# Side-chain swaps in a minibinder against carbon-monoxide dehydrogenase small subunit

The target was the small subunit of a bacterial carbon-monoxide dehydrogenase.

Target sequence: MVREIEFTLNGYHQKITVKPSEKLLDVLRDRLGITSAKYGCGKGECGACTVNLDGKTVRSCLMYAVEADGSVIETLEGFQRLGKKEIQEIYQKHNAFQCGFCAPGFIMSTDELLSQNPDPDEEEIKEALAGNLCRCTGYKNIFSAVKEMVEKRKGRES

Starting minibinder: QSVEEILKEIDNIFLKFKNGKISKEEFLNQIMEIIPKIRNQPYSQKERRKIREHIRKKSRLVQ

Predicted complex (target, then binder):
Amino acid sequence: MVREIEFTLNGYHQKITVKPSEKLLDVLRDRLGITSAKYGCGKGECGACTVNLDGKTVRSCLMYAVEADGSVIETLEGFQRLGKKEIQEIYQKHNAFQCGFCAPGFIMSTDELLSQNPDPDEEEIKEALAGNLCRCTGYKNIFSAVKEMVEKRKGRES
Amino acid sequence: QSVEEILKEIDNIFLKFKNGKISKEEFLNQIMEIIPKIRNQPYSQKERRKIREHIRKKSRLVQ
């Protein structure tokens, strides 16, 4: 059995026909050209597949594509168009990630954190990023990057 | 159909799966048939999110 679903992806409307068993990550990557969300553990433990769905991070490797019907999905590819490049740029400035594999998931989790809590303390940052694993980096550089993001946002008086 | 009624329908589908009466594929097919009901009903956005989150919880348990 197949069914057409609809959602917004990075500001563009998508209509796609899916089988019940198709995972959202596979649809995003294989049919819609998304490459920032990565297949990692497949168990929801590493966060490489993290995307934003209706303002909250989700593990796209654990979601069936049919669950995304009627939703608004954002991935790192959409951040340039949406004017959200600052997080990626500040992480890069702080050398927070050595490879590109884990960085997109951290960026998505950081975007959610700062949209909901514009002045997080260190424990709140740890908690928000607890679902994202990276063997390549020390979290010290991640924390320094997030602190700069917070200070820059305070300076703009948003 | 009220929000409570559709949540119960989802719960009943999951219970059939949990009790071994339907397969994972049959669970997903029945959830797929619920999608148009959500879209075509006059639910608020908050109610739509509640129903979608309920589906996501049950679908995760099916994996």

Every structure and binding outcome here came from a prediction, and none was measured.

Trial 1. The first swap was Q63L, at the binder's C-terminus, where the glutamine hydrogen-bonded to the backbone of target L62 and rested against target Y64. Between the variant and the starting design, which served as the baseline, neither was predicted to be the better binder, so the baseline stayed. The leucine lay against target K23, L62 and Y64, while binder M32 lost touch with target M1. Added nonpolar contact may have made up for the missing hydrogen bond.

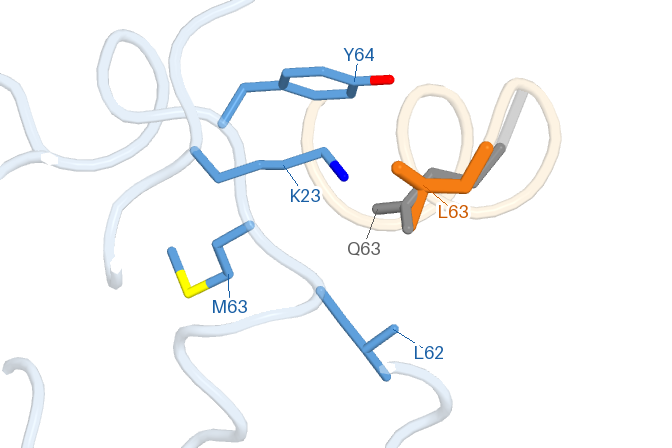
Q63L beside target K23, L62, M63 and Y64, with the old side chain in gray, the new one in orange and the target's residues in blue. Each close-up shows one of several predicted models, with close polar atoms joined by dashes; the text goes by what most predictions agree on, which may be fewer bonds.

Trial 2. Q63F replaced the same glutamine, next to target L62 and Y64, with an aromatic ring. With this swap, the binder was predicted to hold the target less tightly, and Q63 was retained. The variant could not be placed reliably on the target. Since leucine also gave up the hydrogen bond and was tolerated, the ring's bulk or rigidity was the likelier problem.

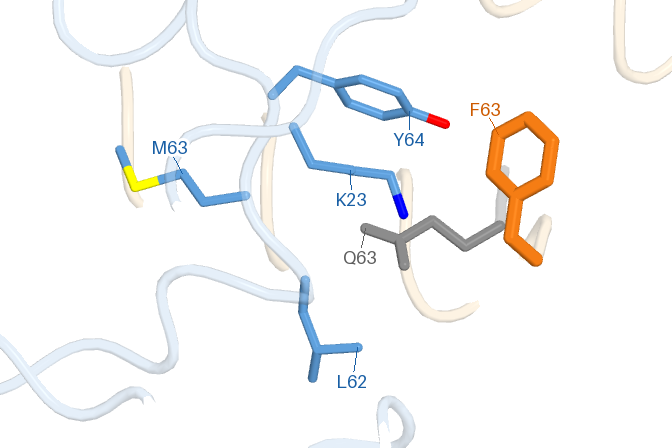
Q63F with target K23, L62, M63 and Y64.

Trial 3. S59V changed a serine in the binder's third helix that sat against target Y64. Carrying valine, the binder was expected to bind about as readily as before, and the swap was not kept. The valine touched target Y64 and E67. Elsewhere, binder K24 gained a hydrogen bond to target Y64, binder M32 reached target V18, binder N29 moved from target M1 to P20, and binder R60 left target L62. These gains and losses apparently cancelled out.

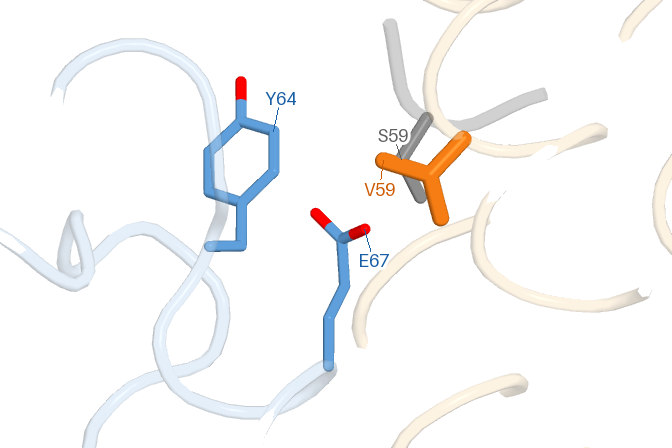
S59V with target Y64 and E67.

Trial 4. E53H replaced a glutamate in binder helix 3 that had no consistent contact with the target. Predicted affinity was preserved, and the baseline was unchanged. The histidine found no steady partner either. Binder M32 lost target M1 and binder R60 lost target L62 at no evident cost, which suggested that neither contact was essential.

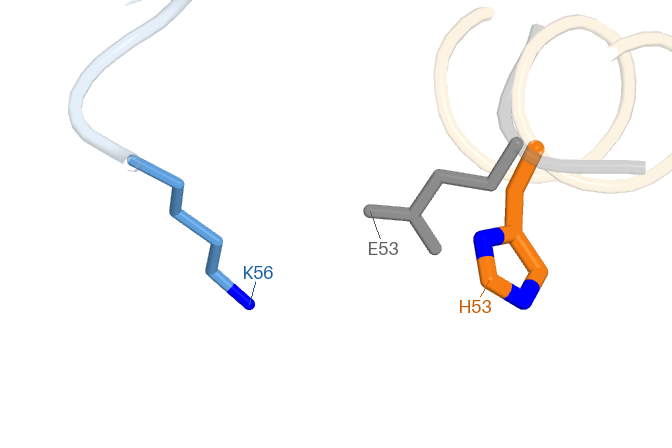
E53H with target K56.

Trial 5. L28F enlarged a leucine in binder helix 2 that nestled against target P20, S21 and Y64. Of the two designs, the baseline was the better predicted binder, so the leucine stayed. No dependable bound arrangement emerged for the variant. A plausible reading was that this patch accommodated a branched aliphatic side chain but had no room for a flat, rigid ring.

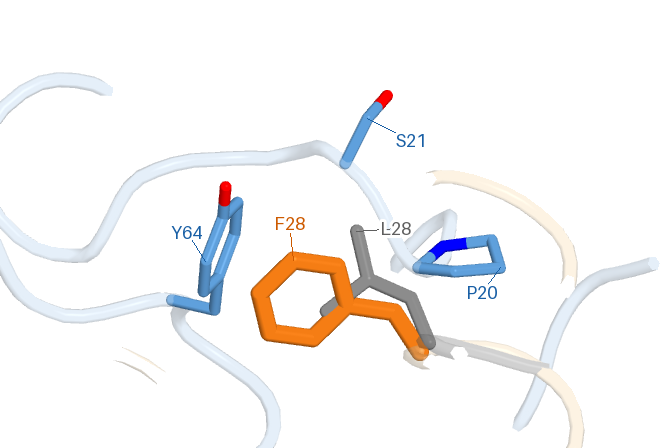
L28F, laid onto the earlier design's pose, with target P20, S21 and Y64.

Trial 6. R39E reversed the charge of an arginine in binder helix 2 that formed a salt bridge with target D69. With glutamate there, the modelled binder appeared to bind less tightly, and the swap was dropped. Its position on the target became uncertain. The swap removed the positive half of an ion pair and would have put an acid near target D69, and either effect could have hurt.

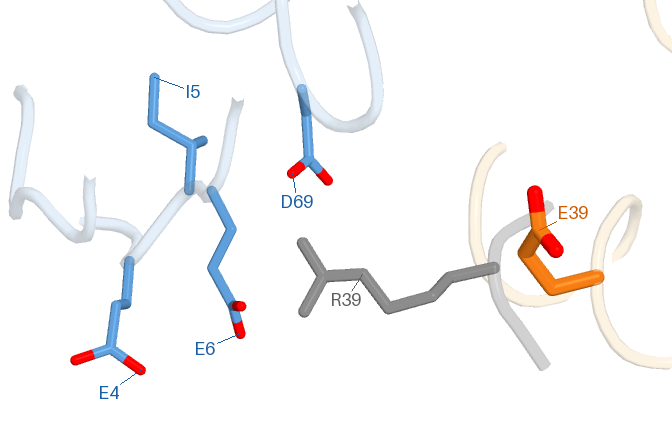
R39E with target E4, I5, E6 and D69.

Trial 7. R39M exchanged that arginine, the partner of target D69, for a long, uncharged side chain. The binder was now predicted to engage the target less readily, so R39 remained. Again there was no trustworthy model of the complex. Methionine brought no negative charge, so repulsion alone could not account for both results at this position, and loss of the salt bridge looked like the common cause.

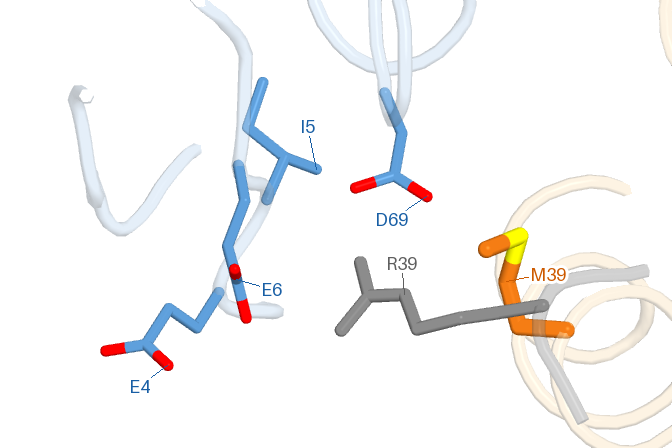
R39M, superimposed on the earlier design's pose, with target E4, I5, E6 and D69.

Trial 8. R52N shortened an arginine in binder helix 3 that hydrogen-bonded to the backbone of target D69. Computed affinity slipped, and the baseline stood. The variant did not settle convincingly on the target. Asparagine can also donate hydrogen bonds, but it probably lacked the reach to meet that backbone, and it gave up a positive charge near an acidic stretch of the target.

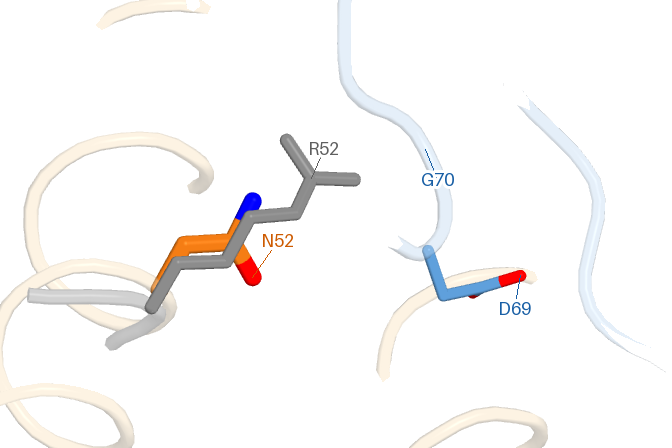
R52N with target D69 and G70.

Trial 9. R56K altered an arginine in binder helix 3 that made a salt bridge with target D54 and lay against target M63 and E67. Between baseline and variant, the prediction favored the baseline, which was kept. The lysine variant's placement was too uncertain to read contacts from. Because the charge was conserved, the result pointed to arginine's greater length or its broad, flat guanidinium group.

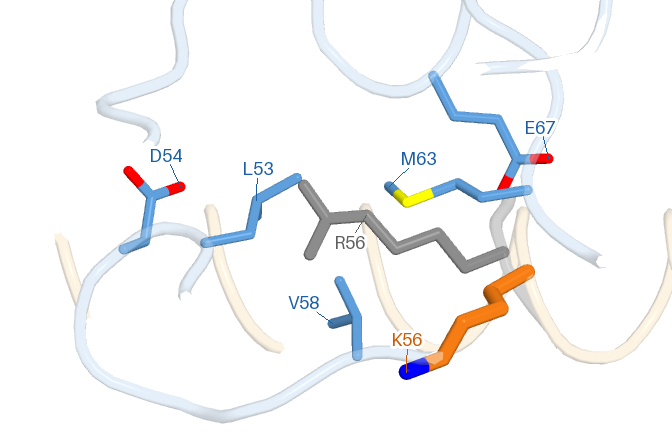
R56K with target L53, D54, V58, M63 and E67.

Trial 10. R39A cut the binder arginine that paired with target D69 back to a methyl group. With alanine, the binder was expected to bind less tightly, and the swap was discarded. No clear binding mode was found. Acidic, long nonpolar and small replacements had now all fared worse, consistent with a need for a positive charge within reach of target D69.

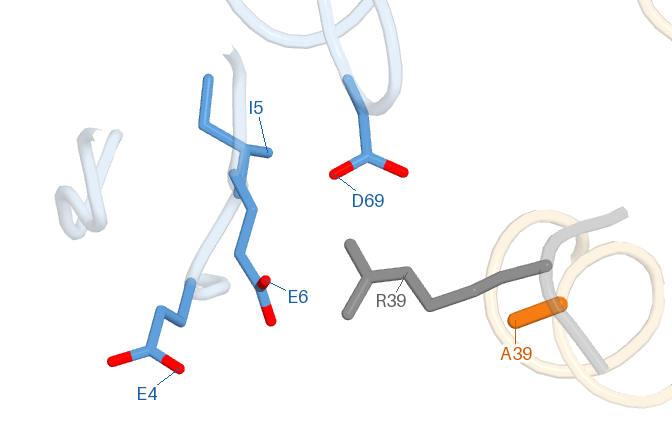
R39A, overlaid on the earlier design's pose, with target E4, I5, E6 and D69.

Trial 11. N29F replaced an asparagine in binder helix 2 that touched target M1. The resulting binder was predicted to bind much as before, so the baseline did not move. The phenylalanine also rested on target M1, while binder M32 traded target M1 for V18. The ring was tolerated but found no additional partner, which may be why its extra nonpolar surface brought no benefit.

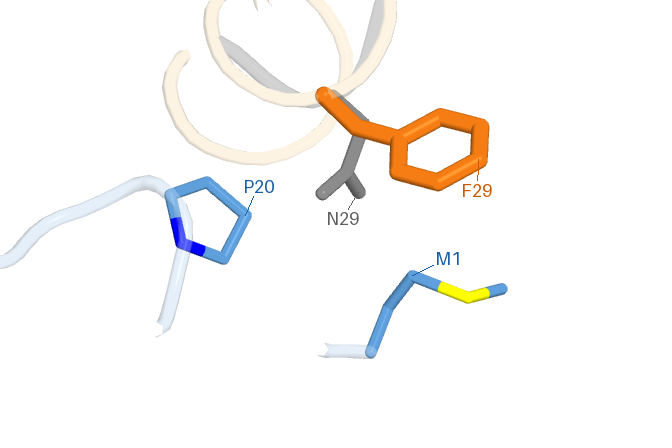
N29F with target M1 and P20.

Trial 12. S59R put a long, charged side chain in place of the binder serine next to target Y64. Modelled affinity fell, and the serine was kept. The complex could not be predicted with any assurance. Taken with the neutral result for valine, this suggested a site suited to compact side chains, where arginine's size or charge was hard to accommodate even with target E67 nearby.

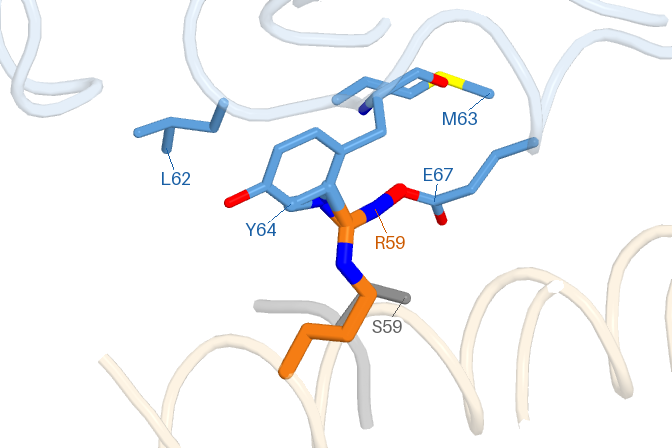
S59R with target L62, M63, Y64 and E67.

Trial 13. P36R replaced a proline within binder helix 2 that leaned on target R3. Of the two, the variant was the better predicted binder, and it became the baseline. The new arginine sat close to target R3, a pairing of like charges that did not explain the gain. Elsewhere, binder I35 gained contact with target E67, and binder R52 hydrogen-bonded to that residue's backbone. Binder N29 and M32 left target M1, and binder R56 eased away from target E67. Proline lacks the backbone NH used in helical hydrogen bonds, so removing it may have steadied the helix and let the binder seat differently.

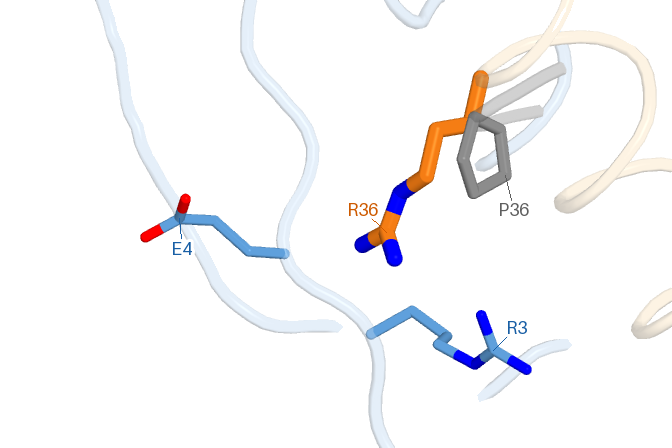
P36R with target R3 and E4.

Trial 14. On the baseline carrying P36R, E25D shortened a glutamate in binder helix 2 that lay against target P20. With aspartate, the binder was computed to bind about as tightly, and E25 stayed. The shorter side chain only grazed target P20 and S21. Loosening this contact had no clear cost, so it probably contributed little.

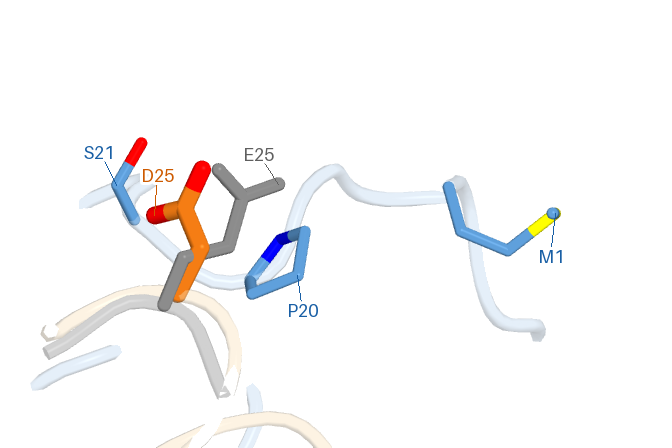
E25D with target M1, P20 and S21.

Trial 15. R56Y changed a binder arginine that, in this baseline, only brushed target L53, V58, M63 and E67. Bearing tyrosine, the binder was predicted to bind about as readily as before, and the swap was not carried forward. The tyrosine pressed against target V58, R59 and M63 and hydrogen-bonded to the backbone of target R59. Binder R52 gained a salt bridge with target D54, binder I55 met target E67, and binder V62 made a backbone hydrogen bond to target Y64. However, binder E33 lost its salt bridge with target R3, and binder Q63 came off target Y64. Those losses may have offset the gains.

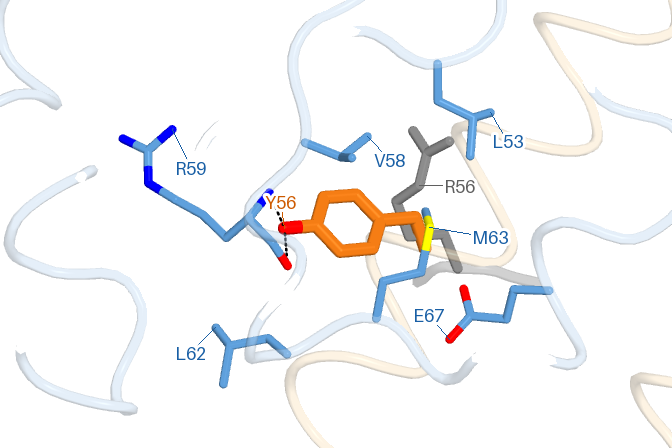
R56Y with target L53, V58, R59, L62, M63 and E67.

Trial 16. R56K was made in the P36R background, replacing the arginine that lightly touched target L53, V58, M63 and E67. Predicted affinity declined, leaving the baseline in place. The lysine merely skimmed target E67. Binder R52 paired with target D54, binder I55 touched target E67, and binder R36 moved away from target R3, yet these seemingly helpful shifts did not rescue the variant. As in trial 9, positive charge alone appeared insufficient here.

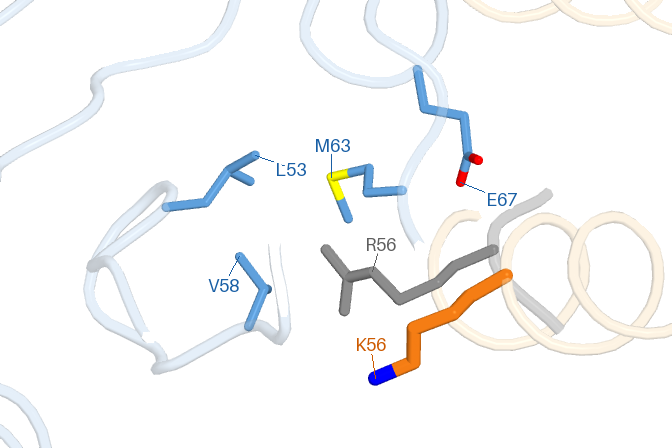
R56K with target L53, V58, M63 and E67.

Trial 17. R56I substituted a short, branched hydrophobe for the same arginine, with its glancing contacts to target L53, V58, M63 and E67. The better binder of the pair was predicted to be the baseline, so R56 stayed. The isoleucine rested on target M63 alone. Binder K24 gained packing and a hydrogen bond with target Y64, and binder R52 touched target L53. Arginine and tyrosine both carry a flat, hydrogen-bonding group that extends far from the backbone, and lacking one may have put lysine and isoleucine at a disadvantage.

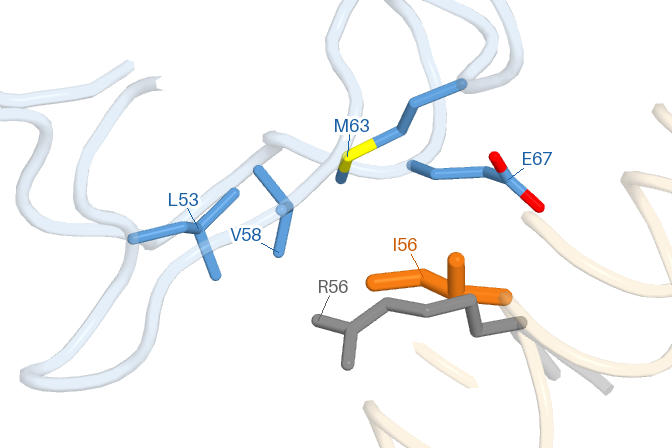
R56I with target L53, V58, M63 and E67.

Trial 18. N29L replaced the asparagine in binder helix 2, which by then made only faint contact with target P20. With leucine, the binder was predicted to hold the target more tightly, and N29L joined P36R in the baseline. The leucine settled against target R3 and P20, probably because it matched the proline ring and the aliphatic stem of the arginine better than a polar amide did. Phenylalanine had brought no gain, so shape may have mattered too, although that trial used the earlier baseline.

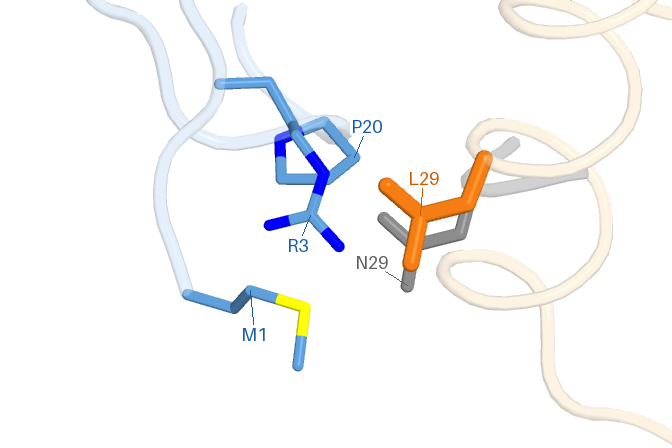
N29L with target M1, R3 and P20.

Trial 19. M32L changed a methionine, one turn further along binder helix 2, that contacted target R3 and V66. The binder was now expected to bind the target more readily, and the swap was kept. The leucine retained both contacts and added target I5 and D69. Its branched end likely filled this partly hydrophobic site more fully, with less flexibility to lose on binding than methionine had.

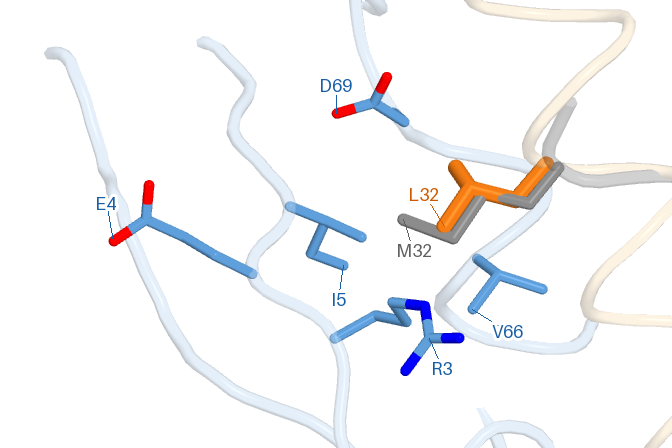
M32L with target R3, E4, I5, V66 and D69.

The best design overall was N29L/M32L/P36R. It was predicted to bind far better than the starting design, and its interface was modelled with confidence.

Final sequence: QSVEEILKEIDNIFLKFKNGKISKEEFLLQILEIIRKIRNQPYSQKERRKIREHIRKKSRLVQ

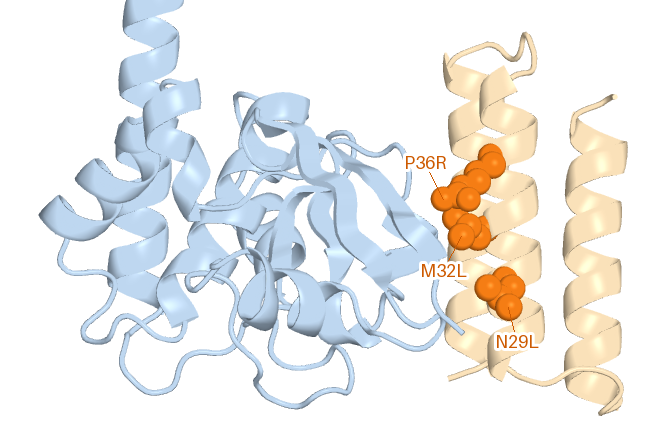
The whole final complex, with the target in pale blue, the binder in pale orange and the side chains of N29L/M32L/P36R as orange spheres.

For this target, the predictions favored an aliphatic face on binder helix 2. In the final model, binder L28 lay against target P20, Y64 and V66, binder L29 against target M1, R3 and P20, and binder L32 against target R3, I5, V66 and D69. Binder I35 extended that face to target E67 and D69. Leucine suited binder positions 28, 29 and 32, whereas phenylalanine lowered predicted binding at 28 and added nothing at 29.

They also favored arginines around target D69. Binder R39 formed a salt bridge with it, and binder R52 hydrogen-bonded to target S71 and the backbone of target E67 and D69. Every replacement tried for either arginine lowered predicted affinity. In the final model, binder R36 also paired with target D69 and hydrogen-bonded to the backbone of target E4. Those contacts were absent when P36R was first made, so part of its benefit may have come from removing the proline.

Elsewhere on helix 3 and at the C-terminus, the predictions mainly set limits. Binder position 56 accepted arginine or tyrosine and disfavored lysine or isoleucine, even though R56 was not among the final model's steady contacts. Binder position 59 did best with a compact residue such as serine or valine, making arginine a swap to avoid, and position 63 tolerated leucine but not phenylalanine. Binder positions 25 and 53 were indifferent to the single swap tried at each.